Side-chain swaps in a nanobody against a bacterial SnoaL-like protein

The target is a bacterial SnoaL-like domain-containing protein: MKRKEFIRQLLRCVDARDAGTFLAFLSNDVTFRFGNSEAVRGKAEVHTVVDLFFQSIRSLRHDILEQWEQGDASICHGLVTYTRVDSSTLTVPFANIFNFKDELISEYYIFADVSELHKAPQLAHPTK

The starting nanobody, numbered sequentially along its chain, is: QVQLQESGGGLVQPGGSLRLSCAASGFTFSDSPMRWYRQAPGEEREFVAFISSSGSYTNYADSVKGRFTISRDNGKNTLYLQMNSLKPEDTAVYFCVAQLWMFRFSWGQGTQVTVSS

Modelled complex:
């Protein structure tokens, strides 16, 4: 399977919120990191955090705009739309860097600003 | 430094009730989806209940629907679990779980709930 197609299938599994099938794209010793967060290591820990995340949203969809490859590195970017549990949406740019070990992803780095995803509405306070 | 401190566990007879609390500090509680998980001896951790950051959406494991109620007070940075009609199979350590970021989570140390006659 070509790596660009492999990545598109991976993101379709993510968009289906199918954590079990998603893990089949990853090596057992995978490093998974979102932005500035500490890396999550290994399939079992990735499964845990991805399942917890999926509980917090209604759905998501990735729209890939461009993909590039260099050696064992694969990069994609585009837009991701999250549907919150209250049905409102947030669309942000994203980029993913993947490094392959053999036929599986061994490093998975996600870059996106999701600071507004779970932010509670600011309550207007009465004066006094 | 993130802190989650559960309380309210104990020994209760079948059919009884308990109310668990989780006091949170070190992060913006009102922006954090929250959960209760439980773990019985020798078993894996099991989902119990979820509540959105605003409190407007909740979801429950099938085994506790109609008996347990998750709630939150964002003014007091506290998560609650009201457990009614308790059964022996509800015996477990109950954990408060905070979502700090997209894939960053913090777990409390847990509080023991024992349902026994």
């Amino acid at each position: 399977m070509k790596r660009k197609e492999f990545i598109r299938q991976l993101l379709r599994c993510v968009d289906a919120r199918d954590a079990g099938t998603f893990l089949a794209f990853l090596s057992n010793d995978v490093t998974f990191r979102f932005g500035n967060s500490e890396a999550v290591r290994g399939k079992a820990e990735v499964h845990t955090v991805v399942d917890l995340f999926f509980q917090s949203i209604r759905s998501l969809r990735h729209d890939i705009l461009e993909q590039w490859e260099q050696g064992d590195a694969s990069i994609c970017h585009g837009l991701v739309t999250y549907t919150r549990v209250d049905s409102s949406t947030l669309t942000v740019p994203f980029a993913n860097i993947f490094n392959f070990k053999d036929e599986l992803i061994s490093e998975y780095y996600i870059f996106a600003d999701v600071s507004e995803l779970h932010k509670a509405p600011q309550l207007a306070h009465p004066t006094k | 430094q993130v802190q989650l401190q559960e309380s309210g566990g104990g020994l209760v007879q079948p059919g009884g009730s308990l109310r668990l609390s989780c006091a949170a500090s070190g992060f913006t509680f009102s922006d954090s989806p929250m959960r209760w998980y439980r773990q019985a001896p020798g078993e894996e951790r099991e989902f119990v209940a979820f509540i959105s950051s605003s409190g407007s959406y909740t979801n429950y494991a099938d085994s506790v629907k109609g008996r347990f109620t998750i709630s939150r007070d964002n003014g007091k940075n506290t998560l609650y679990l009201q457990m009614n009609s308790l059964k022996p199979e509800d015996t477990a350590v109950y954990f408060c779980v905070a979502q700090l970021w997209m894939f960053r989570f913090s777990w409390g140390q847990g509080t023991q709930v024992t349902v026994s006659s």

All structures and binding outcomes here are computed predictions, with no affinity measurements behind them.

To begin, what does W101P + F103N do to affinity for the target? Result: it sharply reduces predicted affinity, and the starting design remains the baseline. In the binder's CDR3, Trp101 lies against the target's Phe34, Val114 and Ser115, while Phe103 nestles among the target's Phe32, Phe34, Val49, Val50 and Phe53. The variant cannot be placed reliably. Taking two aromatic side chains off a greasy surface is a plausible cause, though proline could also distort the loop.

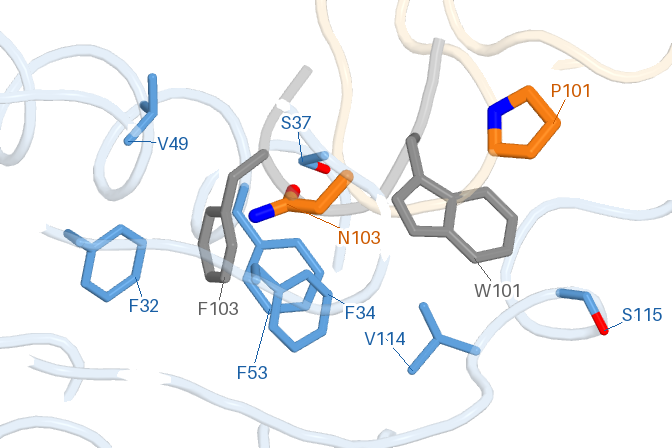
W101P + F103N near the target's Phe32, Phe34, Phe53 and Val114, with old side chains gray, new ones orange and target residues blue. These views use one predicted model apiece and draw its polar contacts as dashes; the description keeps to bonds found in a majority of the models.

Does the S30M + M102Y variant lose affinity? Result: yes, predicted affinity falls, so neither swap is kept. Binder position 30, in CDR1, only grazes the target either way. In CDR3, Tyr102 keeps methionine's contacts with the target's Phe34, Phe53, Tyr82 and Val114, adding Leu117 and a hydrogen bond to Tyr82. Meanwhile, the binder's Pro33 leaves the target's Ser56. The added contacts do not explain the loss, although the larger ring may crowd the site.

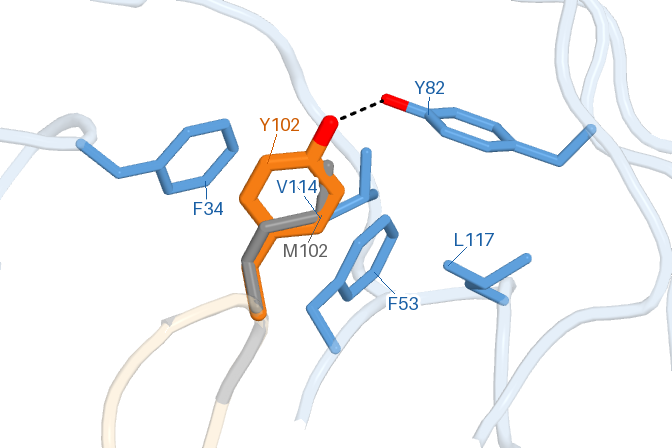
M102Y beside the target's Phe34, Phe53, Tyr82, Val114 and Leu117.

Is binding gained or reduced with R35Y? Result: it is predicted to be gained, and this variant becomes the baseline. Like arginine, the CDR1 tyrosine rests on the target's helical Leu52 and hydrogen-bonds to its backbone, but it gives up the bond to the target's Gln55. The binder repositions: its Tyr37 trades a bond to Gln55 for one to the target's Asp51, its Val97 and Trp107 reach the target's Leu52 and Thr48, and its Pro33 loses contact. A neutral ring probably suits the leucine better than a partly buried charge.

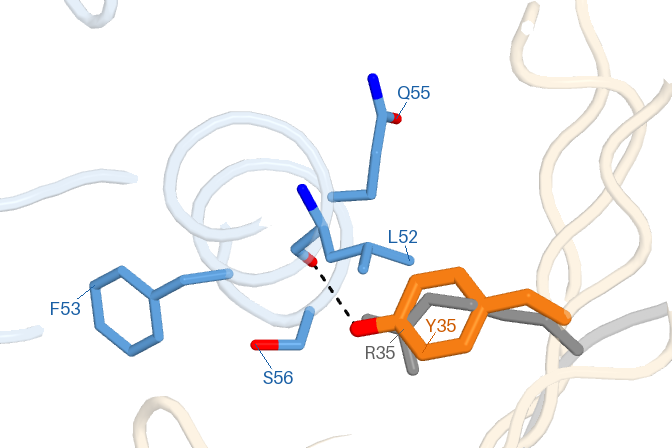
R35Y beside the target's Leu52, Phe53, Gln55 and Ser56.

Following F105K, how does the binder compare with the baseline? Result: it is predicted to bind far worse, and the swap is dropped. Phe105, in the binder's CDR3, covers the target's Val49 and Leu52. With lysine there, no dependable binding arrangement emerges. A likely reason is that this nonpolar face of the helix offers little to compensate a positive charge.

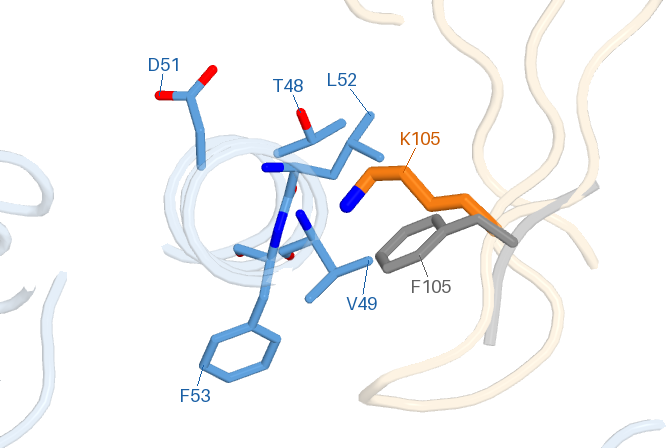
F105K laid onto the earlier design's pose, near the target's Val49, Asp51, Leu52 and Phe53.

Is it true that M102S would leave binding unaffected? Result: no, predicted binding rises, and Ser102 joins Tyr35 in the baseline. The binder's methionine touches the target's Phe34, Phe53, Tyr82, Val114 and Leu117. Serine keeps only Phe53 and forms a hydrogen bond to the target's His118. Elsewhere, the binder's Tyr35 settles against the target's Gln55, and its Gln99 bonds to the target's Ser56. A small residue may let CDR3 seat more comfortably, which would also fit the loss seen with the tyrosine-bearing pair.

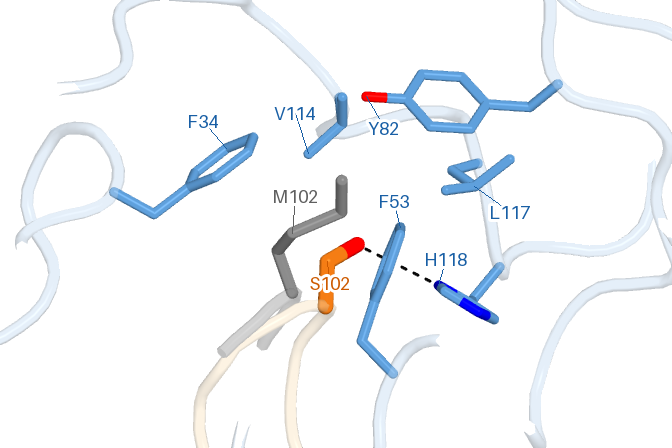
M102S among the target's Phe34, Phe53, Tyr82, Val114, Leu117 and His118.

What does Y57F + V97L do to affinity? Result: it greatly reduces predicted affinity, so the baseline stands. In CDR2, position 57 loses its hydroxyl and its contact with the target's Arg58, keeping Val85. At the base of CDR3, Leu97 presses on the target's Leu52, which valine only brushes. The binder shifts, gaining contacts with the target's His118, while its Tyr37 loses hydrogen bonds to the target's Asp51 and Leu52 backbone and its Phe50 leaves the target's Gln55. A disturbed fit along the helix may be the cost, but neither swap can be singled out.

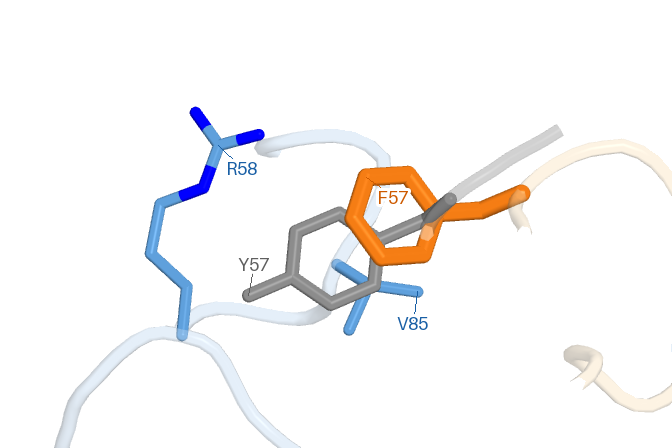
Y57F beside the target's Arg58 and Val85.

Does the Y35W + W101T variant lose affinity? Result: yes, a loss is predicted, and both swaps are discarded. The binder's Trp35 still lies on the target's Leu52, touches Ser56 and bonds to Gln55, but lacks tyrosine's bond to the Leu52 backbone. Binder position 101 goes from resting on the target's Ser115 to skimming Ser37. The binder's Tyr37 and Asn59 also lose their hydrogen bonds to the helix. The bulkier ring at 35 may upset that network, though the threonine could contribute too.

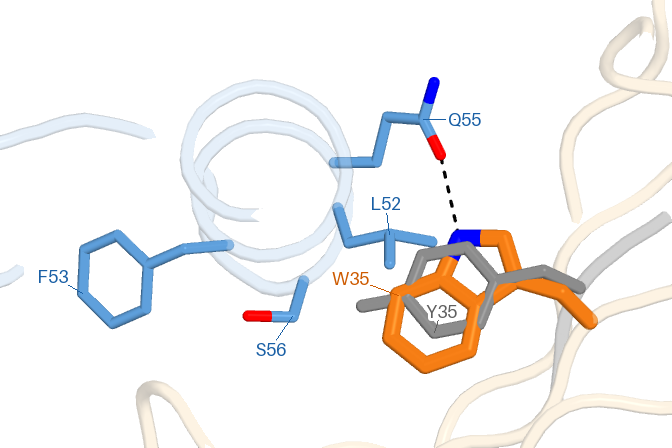
Y35W beside the target's Leu52, Phe53, Gln55 and Ser56.

Is binding gained or reduced with F103L? Result: it is reduced in the prediction, and Phe103 stays. The binder's ring contacts the target's Phe32 and Phe34, on a strand, and Phe53, on the helix. Leucine no longer reaches Phe32. The binder's Tyr35 and Phe50 also slip off the target's Gln55, and its Ser102 loses the bond to the target's His118. Since this swap stands alone, it suggests that being hydrophobic is insufficient here: the aromatic cluster seems to favor a large, flat partner.

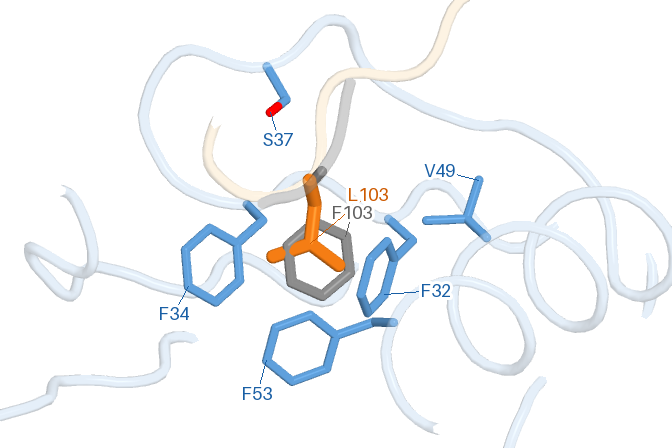
F103L among the target's Phe32, Phe34, Ser37, Val49 and Phe53.

Following F105N, how does the binder compare with the baseline? Result: it is predicted to bind comparably, and the baseline keeps Phe105. By now this binder position leans only on the target's Leu52, and asparagine does the same. The bond from the binder's Ser102 to the target's His118 disappears without evident cost. So the ring looks dispensable, and lysine's trouble may have been its charge or length, although it was tried on an earlier baseline.

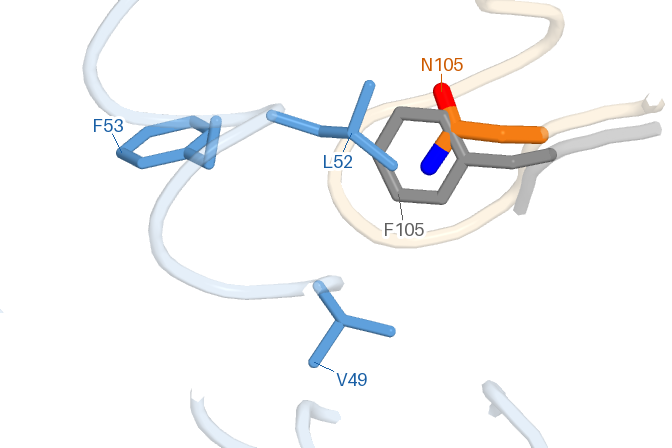
F105N beside the target's Val49, Leu52 and Phe53.

Is it true that F50S + S53N would leave binding unaffected? Result: no, predicted binding drops, and the pair is set aside. Both sit in the binder's CDR2. Phe50 covers the target's Gln55 and Ser56, whereas serine scarcely reaches Gln55. Binder position 53 makes no lasting contact before or after. The binder's Tyr35 and Tyr57 pick up the target's Ser56 and Asp86, but its Tyr35 and Asn59 lose hydrogen bonds to the helix. The missing ring is the likelier cause, though this pair cannot establish that.

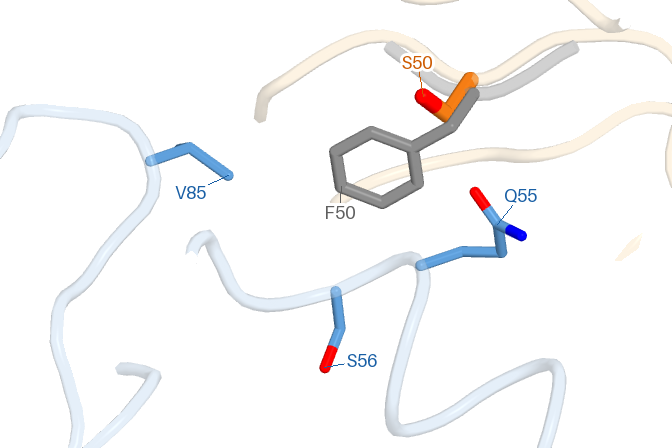
F50S near the target's Gln55, Ser56 and Val85.

What does F50N do to affinity? Result: it reduces predicted affinity by a large margin, so Phe50 remains. The binder's asparagine bonds to the backbone of the target's Gln55, but the ring's coverage of Gln55 and Ser56 is gone, as is the bond from the binder's Gln99 to Ser56. Together with the serine variant, this suggests that the end of the helix favors a broad side chain lying across it, even though the target residues there are polar.

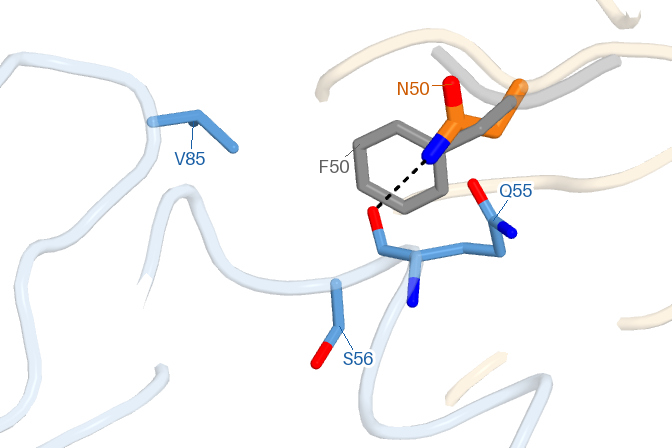
F50N near the target's Gln55, Ser56 and Val85.

Does the Q99E + F103L variant lose affinity? Result: yes, the predicted loss is large, and neither swap is kept. In CDR3, Glu99 retains the bond to the target's Ser56 and also touches and bonds to His118, while Leu103 again misses the target's Phe32. The binder's Pro33 gains His118, but its Tyr37 and Ser102 lose bonds to the target's Leu52 backbone and His118, respectively. Leucine alone costs less, so glutamate appears to add to the damage, perhaps because its charge is costly to bury.

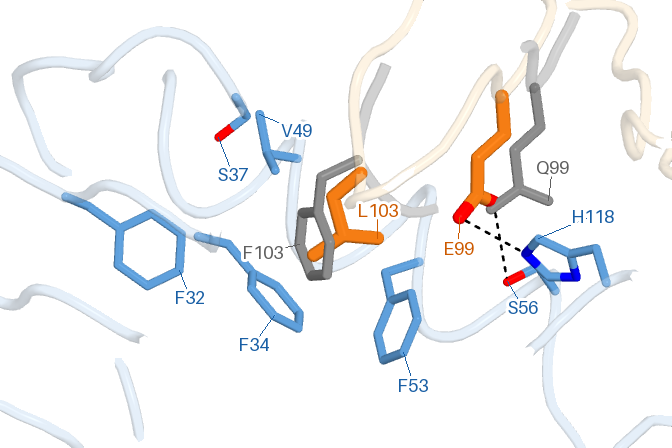
Q99E + F103L near the target's Phe32, Phe34, Phe53, Ser56 and His118.

Is binding gained or reduced with N59Q + F103L? Result: predicted binding is greatly reduced, leaving the baseline unchanged. Asn59, in the binder's CDR2, hydrogen-bonds to the target's Gln55, while the longer glutamine makes only glancing contact. Leu103 once more falls short of the target's Phe32. The binder moves, finding new contacts at the target's His118 and Ser37, but its Tyr37 loses its bonds to the helix and its Ser102 loses His118. The drop exceeds that for leucine alone, suggesting that side-chain length matters at 59.

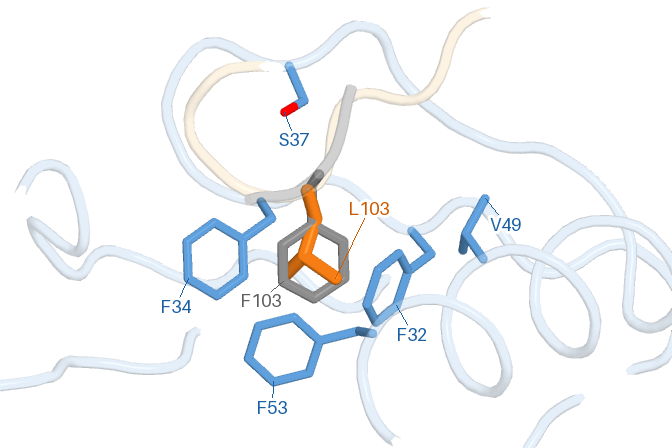
F103L among the target's Phe32, Phe34, Ser37, Val49 and Phe53.

Following P33S + W101R, how does the binder compare with the baseline? Result: it is predicted to bind better, and both swaps enter the baseline. Binder position 33, in CDR1, has no persistent target contact as either residue. Position 101 moves from the target's Ser115 to Ala120, in the C-terminal tail. The binder's Phe27 gains the target's Pro121, while its Tyr35 comes off the target's Gln55. Arginine may suit this probably exposed spot, or serine may free CDR1 to meet the tail. The credit belongs to the pair.

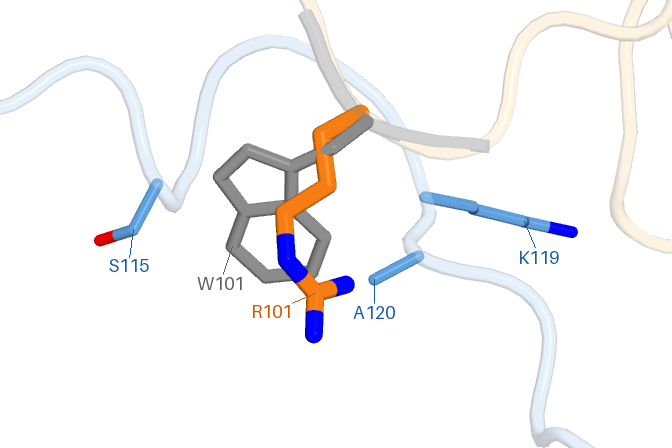
W101R near the target's Ser115, Lys119 and Ala120.

Is it true that F27L + S102A would leave binding unaffected? Result: yes, predicted binding is essentially unchanged, and the baseline is retained. In CDR1, Leu27 keeps the target's Pro121 but loses Leu123. In CDR3, Ala102 stays against the target's Phe53 and cannot bond to His118. The binder's Phe103 exchanges the target's Val49 for Val50. Unless the swaps offset each other, small size seems to matter more at 102 than the hydroxyl does.

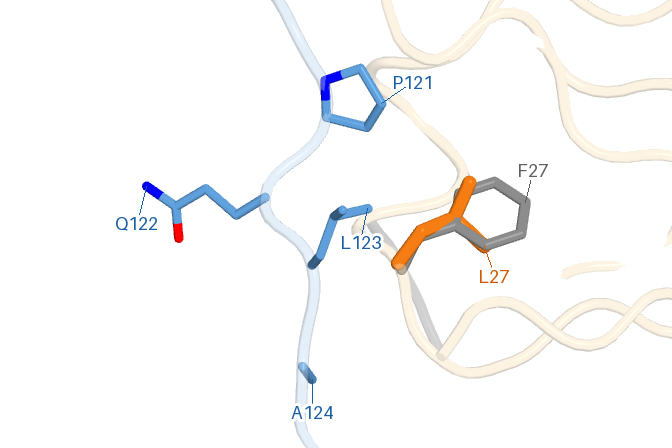
F27L beside the target's Pro121, Gln122, Leu123 and Ala124.

What does D31G + F103V do to affinity? Result: it reduces predicted affinity, and neither swap is adopted. In CDR1, glycine gives up aspartate's contact with the target's Pro121. The binder's Val103 touches the target's Phe34, Ser37 and Phe53, but loses Phe32, Val49 and a backbone hydrogen bond to Ser37. The binder's Ser102 moves from the target's Phe53 to Val114, its Val97 gains the target's Leu52, and its Tyr57 leaves the target's Arg58. An underfilled aromatic cluster would match the leucine result, though glycine may share the blame.

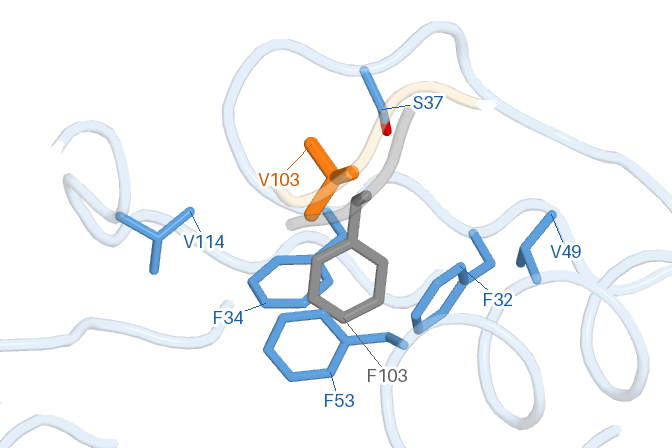
F103V among the target's Phe32, Phe34, Ser37, Val49, Phe53 and Val114.

The best design overall carries P33S + R35Y + W101R + M102S. It is predicted to bind far better than the start, with a confidently modelled interface: QVQLQESGGGLVQPGGSLRLSCAASGFTFSDSSMYWYRQAPGEEREFVAFISSSGSYTNYADSVKGRFTISRDNGKNTLYLQMNSLKPEDTAVYFCVAQLRSFRFSWGQGTQVTVSS

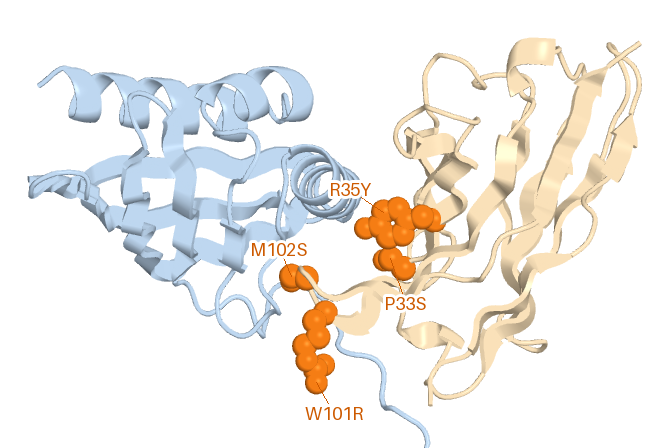
The whole final complex, with the target pale blue, the binder pale orange and the side chains that differ from the start as orange spheres.

So what does this target want from a binder? The predictions favor aromatic rings at three binder positions: Phe103 in the cluster formed by the target's Phe32, Phe34, Val49 and Phe53, Phe50 across the target's Gln55 and Ser56, and Tyr35 on the target's Leu52. Around these, they favor neutral hydrogen-bonding partners for the helix: the binder's Tyr37 to the target's Asp51 and Leu52 backbone, Asn59 to Gln55, and Gln99 to Ser56. Binder position 102 does best when small. The target's tail, from Ala120 to Ala124, offers further contact to the binder's CDR1 and Arg101, the latter favored in combination with Ser33.

The predictions argue against shrinking the rings at binder positions 50 and 103, placing lysine at 105 (where asparagine is tolerated) and, less certainly, using glutamate at 99 or larger side chains at 35 and 59. They also caution against trusting an added contact, since several variants gain one at the target's His118, loosen their hold on the helix and are predicted to bind much worse.